# Mutating a minibinder against a Vibrio BLUF protein

The target is a BLUF domain-containing protein from Vibrio.

Target sequence: MFLVRLIYASTVCDNLTQNDIEELLSISKKNNASVGVTGLLLFSQDYFLQCLEGSRSQVNAIYQHILNDRRHKKVILLEYTEVAEREFGEWSMGYVPNIELTSPVNLRYSSSKHFDPYNMSGESAHKLLVHLRKVVNIA

Starting binder sequence: SSLTKEEWIELLKEVIERKKRDIEEAKEAYKNASGKDKDYYKKHIKRMERFLKFIERILEKAENQ

Here is the predicted structure of the unmutated complex.
Amino acid sequence: MFLVRLIYASTVCDNLTQNDIEELLSISKKNNASVGVTGLLLFSQDYFLQCLEGSRSQVNAIYQHILNDRRHKKVILLEYTEVAEREFGEWSMGYVPNIELTSPVNLRYSSSKHFDPYNMSGESAHKLLVHLRKVVNIA
Amino acid sequence: SSLTKEEWIELLKEVIERKKRDIEEAKEAYKNASGKDKDYYKKHIKRMERFLKFIERILEKAENQ
């Protein structure tokens, strides 16, 4: 059974409150933990950028739930690949604070000073998340 | 390398203060806007205020751990 890495971006629905977002993240963490899926999530104002690692079947199942979840809009797949080892195995879902999304960091991984995951390649999104791994806070 | 808890808290406070400034600036732009630009700034402010509440929640949790 192979490990896979999946990276996707989505847009936060405007009708969600701060409490709704906290609940969404709490449920996602629980669901990932129950099936041995690890990863990292970046939440910036309008956007989610998330990496999922685990078995092919479990990562695919979680991604299907995300695609069917009306709280996520404009879901795009940035990367899906087989990997030799986990890079975010310490967390069922780690939060990355957006304080590290400064203009120099954004320009390092994209052509824009502003974080816009829809204009990032899968490789660039992957390297950004690896860079931000250093500041992960487990909520 | 990883941040200490204290470094993490100070960075969260800096993010909160910067976002408050961004919201104030957007509110001023809203006052001067008309038509579709006014709708744009109204939505932008709401999204920023939601994000500020989320970060403030993270700070509260960090200070209580």
């Amino acid at each position: 059974m192979f490990l896979v890495r999946l990276i996707y971006a989505s847009t936060v629905c405007d009708n969600l409150t701060q409490n709704d977002i906290e609940e969404l993240l709490s449920i996602s963490k629980k669901n990932n933990a129950s099936v041995g899926v690890t990863g990292l999530l970046l939440f910036s104002q309008d956007y989610f950028l998330q990496c999922l690692e685990g078995s092919r079947s479990q990562v695919n199942a979680i991604y299907q739930h995300i695609l069917n979840d009306r709280r996520h809009k404009k879901v795009i797949l940035l990367e899906y690949t087989e990997v030799a080892e986990r890079e975010f195995g310490e967390w069922s879902m780690g939060y990355v604070p957006n304080i590290e999304l400064t203009s120099p960091v954004n320009l390092r991984y994209s052509s824009s000073k502003h974080f816009d995951p829809y204009n990032m390649s899968g490789e660039s999104a992957h390297k950004l998340l690896v860079h931000l791994r250093k500041v992960v806070n487990i909520a | 390398s990883s941040l200490t808890k204290e470094e993490w808290i100070e960075l969260l406070k800096e993010v909160i203060e910067r976002k408050k400034r961004d919201i104030e600036e957007a509110k001023e732009a809203y006052k001067n806007a008309s038509g579709k630009d006014k709708d744009y700034y109204k939505k932008h402010i709401k999204r920023m205020e939601r994000f500020l509440k989320f970060i403030e929640r993270i700070l509260e949790k960090a200070e209580n751990q």

Every structure and binding outcome here comes from computation, not measurement.

## L11I/R50F/R57H

What does the first trial, L11I/R50F/R57H, do to the starting binder? Predicted affinity is lower. Leu11 in the binder's first helix becomes its isomer, and two arginines in the second helix become aromatic. Neither version settles into a reliable pose, so contacts cannot explain the result. The start remains the working design.

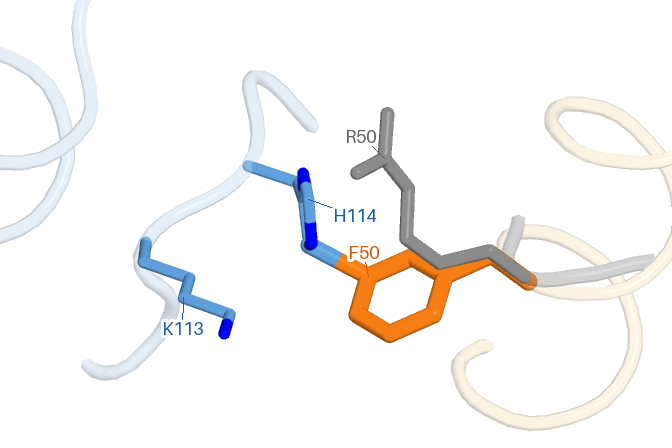
R50F near target Lys113 and His114, with the old binder overlaid on the new pose; close-ups show old side chains in gray, new ones in orange and target residues in blue. Each close-up shows one of several predicted models, with close polar atoms joined by dashes; a bond that most other predictions lack is treated as absent in the text.

## L3G/R50Y

How does L3G/R50Y compare? It comes out behind in the prediction and is dropped. Glycine removes a side chain from the binder's N-terminal loop, while tyrosine replaces a positive charge with a ring. The binding position stays uncertain.

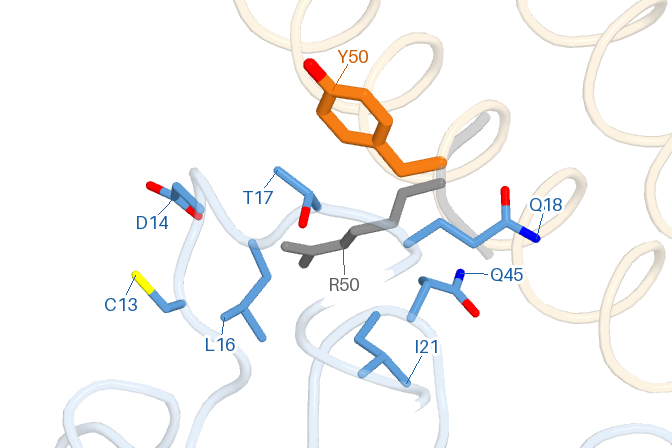
R50Y with target Asp14, Leu16, Ile21 and Gln45.

## K19I/R57P

What happens with K19I/R57P, one mutation in each binder helix? The pair is expected to hurt and is discarded. Proline tends to disrupt helices, which may contribute, but there is no dependable pose to inspect.

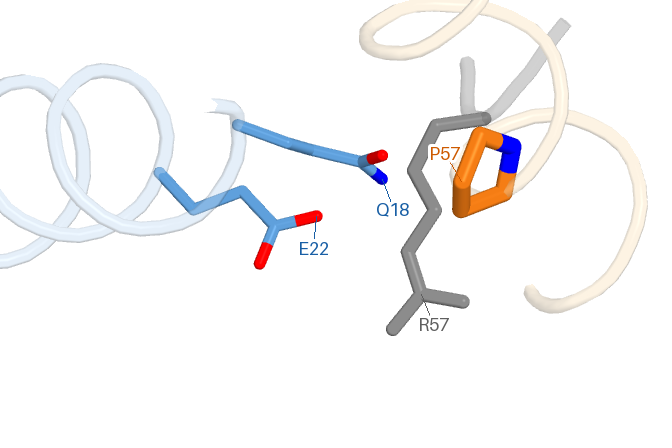
R57P with target Gln18 and Glu22.

## R50H/F54H

What do the histidines of R50H/F54H bring to the second helix? They are predicted to diminish binding. Histidine is more polar than the binder's Phe54 and usually lacks the charge of Arg50. With the pose unresolved the cause is unknown, and neither is kept.

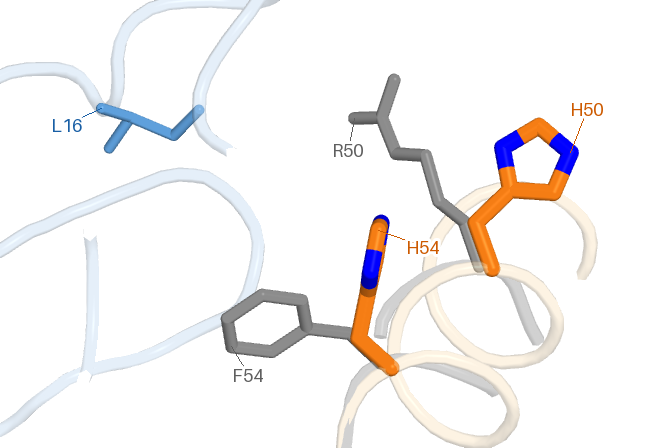
R50H/F54H near target Leu16, with the old binder overlaid on the new pose.

## L3H/K19V/K53R

How does L3H/K19V/K53R, spanning the N-terminal loop and both helices, fare? It is predicted to be deleterious. Again the binder has no clear placement to suggest why, and the working design stays as it is.

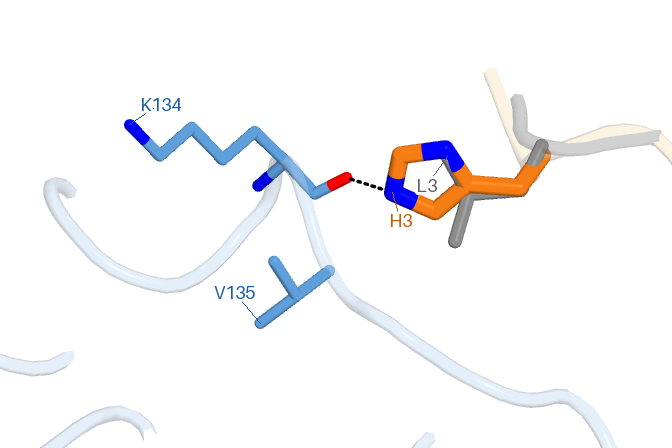
L3H near target Lys134 and Val135, with the old binder overlaid on the new pose.

## M48R/R50E/K61L

What follows when M48R/R50E/K61L rearranges the second helix's charges? Predicted affinity is lower, and the trio is set aside. The binder's position 48 gains a charge, 50 reverses its own and 61 loses one, but no trustworthy interface emerges to judge them by.

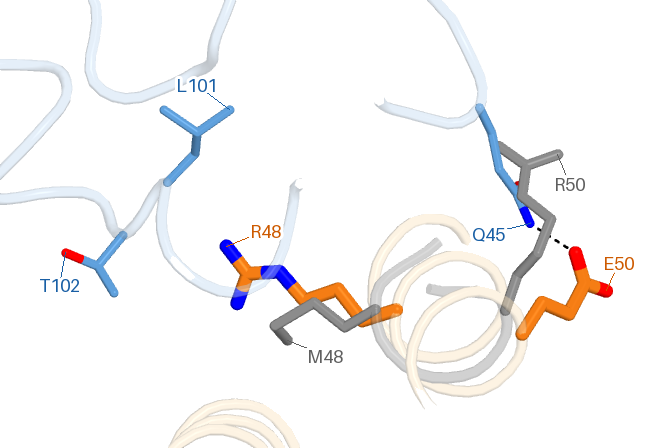
R50E/M48R near target Gln45, Leu101 and Thr102, with the old binder overlaid on the new pose.

## S2R/R57F

What is the effect of S2R/R57F? It is predicted to boost binding and becomes the working design, now with a well-defined pose. In the binder's loop, Arg2 rests on target Lys134 and hydrogen-bonds with the backbones of Lys134 and Val136. In the second helix, Phe57 lies against target Glu22, Leu25 and Ser26. Its ring plausibly suits the nonpolar Leu25 better than arginine does, though the trial cannot separate the two mutations.

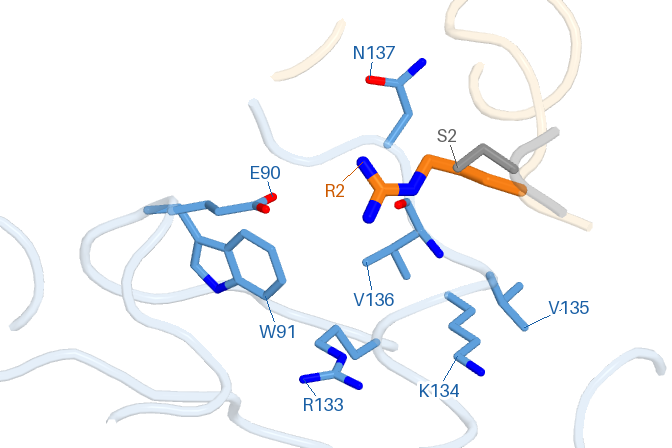
S2R with target Glu90, Arg133, Lys134 and Val136.

## L3Y/K19R

How do the larger side chains of L3Y/K19R affect the design? Predicted affinity is much lower, and both are rejected. In the working design, the backbone of Leu3 hydrogen-bonds to target Asn137, and Lys19 hydrogen-bonds to target Gln45. The variant has no reliable pose. Either bulkier group might disturb these contacts, even though arginine preserves lysine's charge.

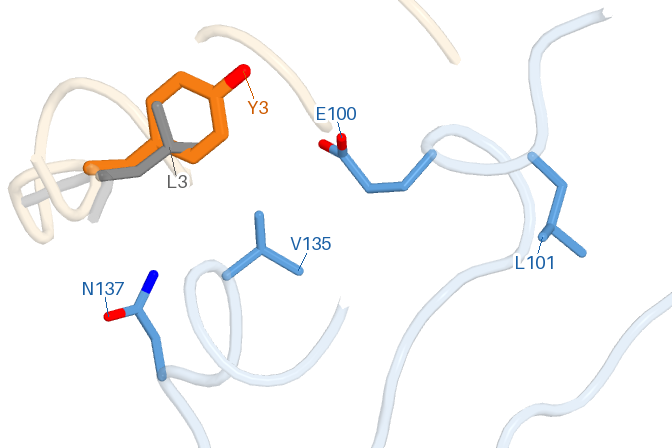
L3Y with target Leu101, Val135 and Asn137.

## M48I/F51M/F57L

What comes of the hydrophobic swaps in M48I/F51M/F57L? They fall far behind in the prediction and are dropped. The binder's Met48 only grazes target Gln45, but Phe51 nestles against Phe43, Ser44, Gln45 and Pro97, and Phe57 covers the Leu25 patch. The pose becomes uncertain, perhaps because methionine and leucine cannot replace those broad, rigid rings.

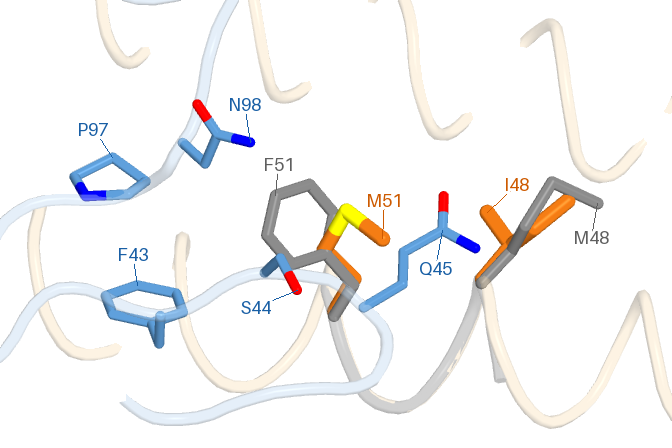
F51M/M48I near target Phe43, Gln45 and Pro97, with the variant overlaid on the earlier pose.

## L3M/I58V

Where does L3M/I58V leave the binder? It comes out ahead in the prediction and is carried forward. Met3 retains the backbone hydrogen bond to target Asn137 and adds a backbone-to-backbone bond with Val135, possibly because an unbranched side chain lets the loop settle. In the second helix, Val58 keeps isoleucine's contact with target Phe43 but gives up Tyr95. Their separate contributions are unknown.

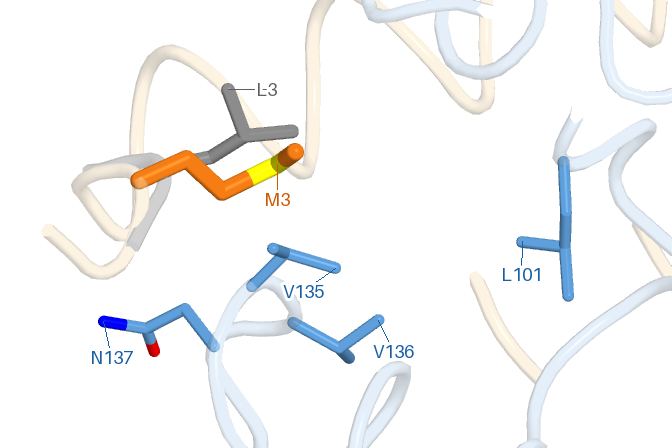
L3M with target Val135, Val136 and Asn137.

## K5S/R18V

What happens when K5S/R18V removes two positive charges from the first helix? The pair is expected to hurt, so it is not kept. The binder's position 5 just brushes target Asn137 either way, and position 18 has no lasting target contact. The contacts do not explain this result.

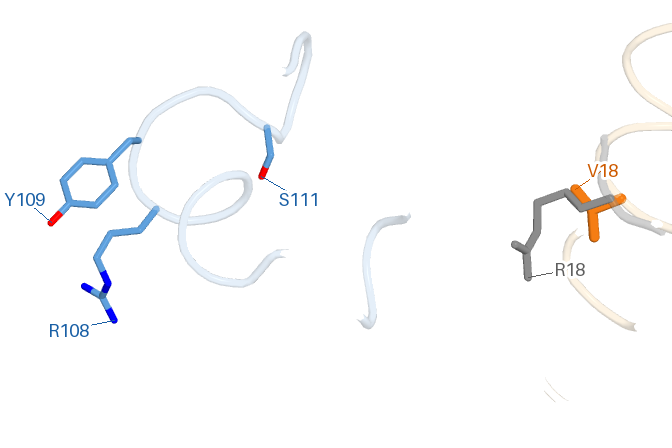
R18V with target Arg108, Tyr109 and Ser111.

## R18Y/K53A

How does R18Y/K53A turn out? Predicted affinity is lower, leaving the working design unchanged. The binder's Tyr18, like arginine, makes no consistent target contact. Lys53 lies against target Ile21, whereas Ala53 only skims Gln18 and Ile21. Binder Arg50 also loses its packing on Leu16, and Phe51 on Pro97. Alanine may be too short to support this part of the interface.

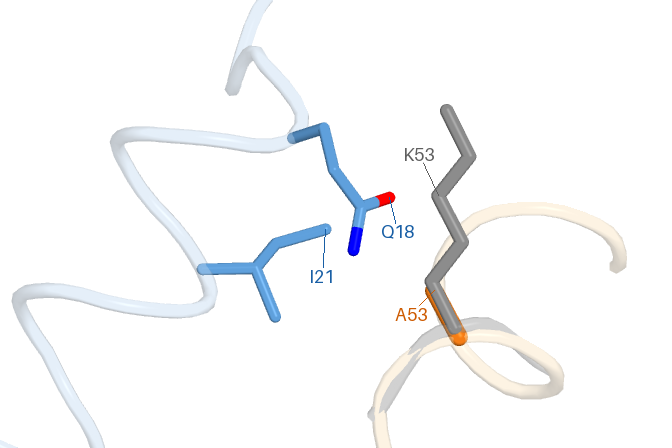
K53A with target Gln18 and Ile21.

## E10V/R47E

What does E10V/R47E do? It is predicted to be strongly deleterious and is discarded. The binder's Glu10 has no persistent partner on the target, but Arg47 forms a salt bridge with Asp14. The variant lacks a dependable pose. Repulsion is a likely contributor, since glutamate would bring negative charge toward target Asp14 and Asp46.

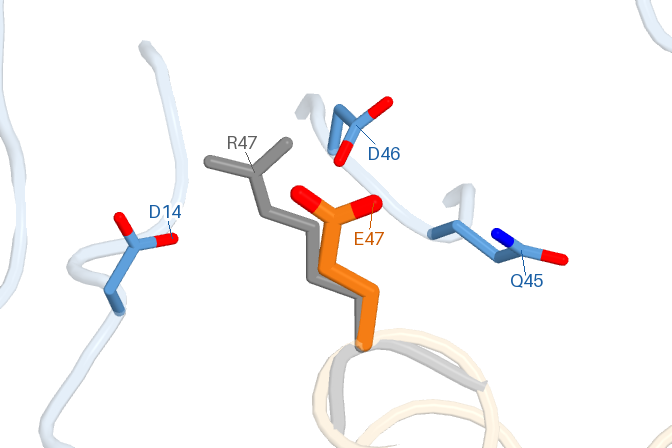
R47E near target Asp14, Gln45 and Asp46, with the variant overlaid on the earlier pose.

## R47K/K53L/F54M

How does the second helix respond to R47K/K53L/F54M? Predicted affinity is higher, and all three join the working design. Lys47 stays positive, switching the salt bridge from target Asp14 to Asp46. Leu53 keeps lysine's contact with Ile21 and adds Gln18. Met54 holds Ile21, Phe43 and Phe48, though it loses phenylalanine's contact with Leu25. Leucine and flexible methionine plausibly fit this largely nonpolar surface, but no mutation can be credited alone.

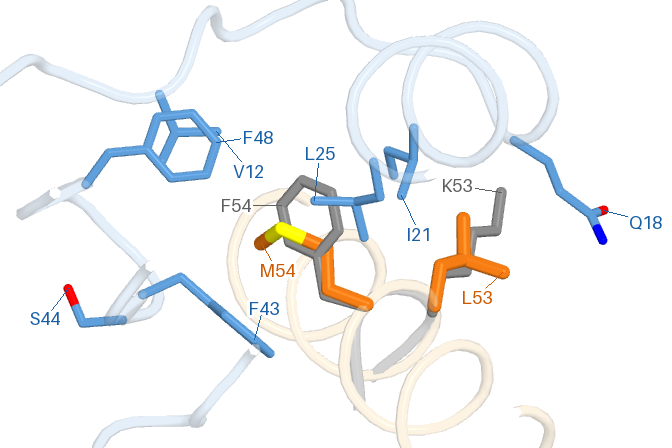
F54M/K53L with target Gln18, Ile21, Leu25, Phe43 and Phe48.

## L12K/R50K

What is the result of the two lysines in L12K/R50K? They are predicted to diminish binding sharply and are rejected. The binder's Leu12 sits on target Pro97. Arg50 lies against Val12 and Leu16, hydrogen-bonds to the Cys13 and Gln45 backbones, and forms a salt bridge with Asp14. The variant's placement is uncertain. A charge may be unwelcome against Pro97, or lysine may fail to reproduce arginine's network.

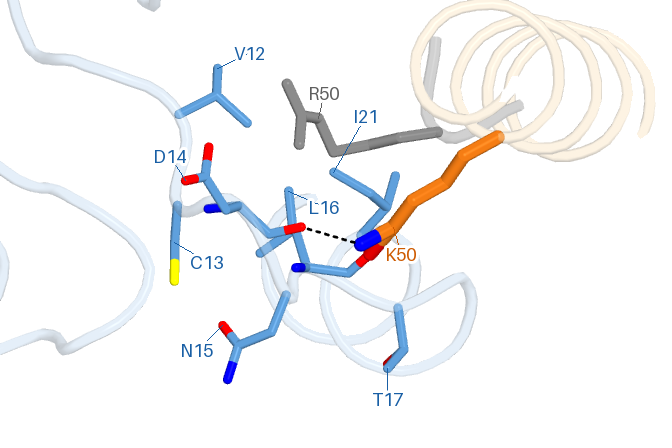
R50K with target Val12, Cys13, Asp14 and Leu16.

## K43S/R50V/I55V

How do the smaller side chains of K43S/R50V/I55V fare in the second helix? Together they are expected to help, and they are adopted. Val50 gives up arginine's polar bonds and Val12 contact, resting on target Asp14 and Leu16. Val55 packs against Phe43, which isoleucine only grazed. Ser43 brushes Asp14, where lysine had no stable contact, and the binder's Lys46 now leans on Asp14 too. Closer packing may outweigh the lost bonds, so Arg50 appears dispensable in this combination.

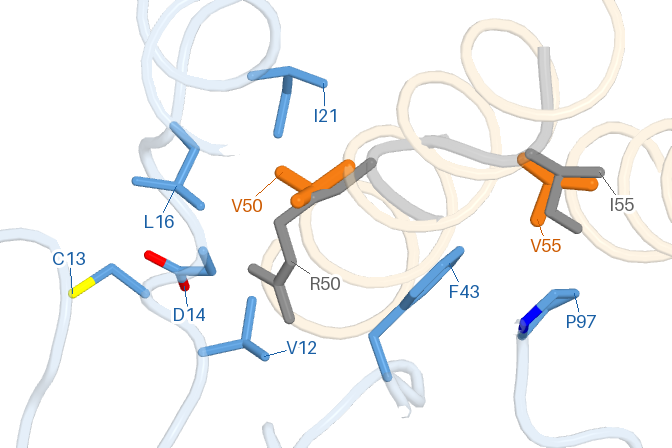
R50V/I55V with target Asp14, Leu16, Phe43 and Pro97.

## M48A/V55Y/Q65L

What changes with M48A/V55Y/Q65L? Predicted affinity is far lower, and the mutations are dropped. Ala48, like methionine, only brushes target Gln45. Tyr55 keeps Phe43, adds Pro97, and hydrogen-bonds to Asn98 and the Ile99 backbone. Leu65, at the binder's tip, picks up target Ala139, while binder Lys47 gains Asp14 and Phe51 gains Asn98.

However, the binder's Leu12 and Phe51 both lose Pro97, and Lys46 loses Asp14. The bulky tyrosine may displace packing that matters more than the added contacts.

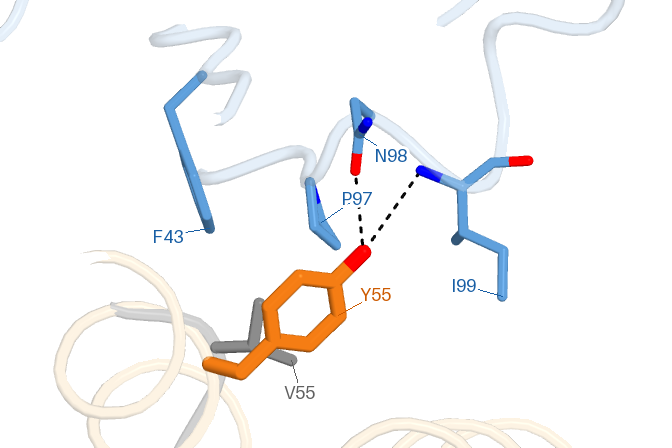
V55Y with target Phe43, Pro97, Asn98 and Ile99.

## The final design

Which design leads overall? The one reached with K43S/R50V/I55V, which carries S2R/L3M/K43S/R47K/R50V/K53L/F54M/I55V/R57F/I58V. Its predicted affinity is far higher than the start's, and its interface is modelled with confidence.

Final binder sequence: SRMTKEEWIELLKEVIERKKRDIEEAKEAYKNASGKDKDYYKSHIKKMEVFLLMVEFVLEKAENQ

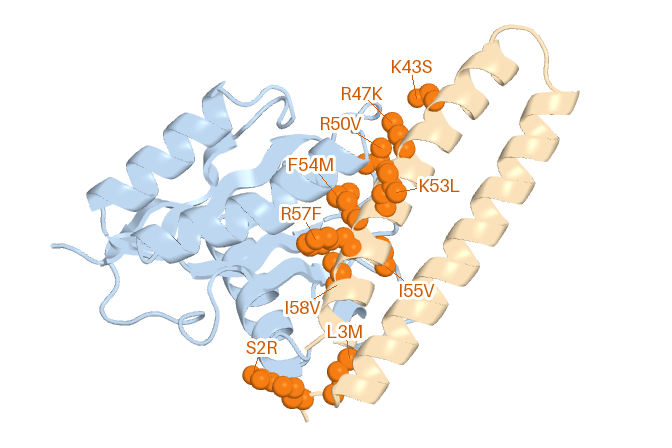
The final complex, with the target in pale blue, the binder in pale orange and side chains that differ from the start as orange spheres.

## What the target wants

What do the predictions favor? Chiefly a hydrophobic face on the binder's second helix. Phe51, Met54, Val55 and Val58 gather around target Phe43. Leu53, Met54 and Phe57 cover target Ile21, and compact Val50 meets Leu16. The pattern suggests rings at 51 and 57, medium nonpolar side chains at 53 and 54, and small ones at 55 and 58.

The first helix adds nonpolar contacts, with Trp8 on target Val96, Pro97 and Val136, Leu12 on Pro97, and Leu11 and Val15 on Ile99.

Polar contacts complete the modelled interface. Binder Lys19 hydrogen-bonds to Gln45, Lys46 rests on Asp14, and Lys47 pairs with Asp46. In the loop, Met3 bonds backbone to backbone with target Val135. Arg2 forms a salt bridge with Glu90 and bonds to the Arg133 backbone, despite that residue's nearby positive charge.

The predictions disfavor variants with an acid at binder position 47, lysine at 12, alanine at 53, tyrosine at 3 or 55, or loss of the rings at 51 and 57. Each comes with other mutations, so these cautions remain inferences. Overall, the predictions favor preserving the packing around target Phe43, Pro97 and Ile21 over simply adding contacts.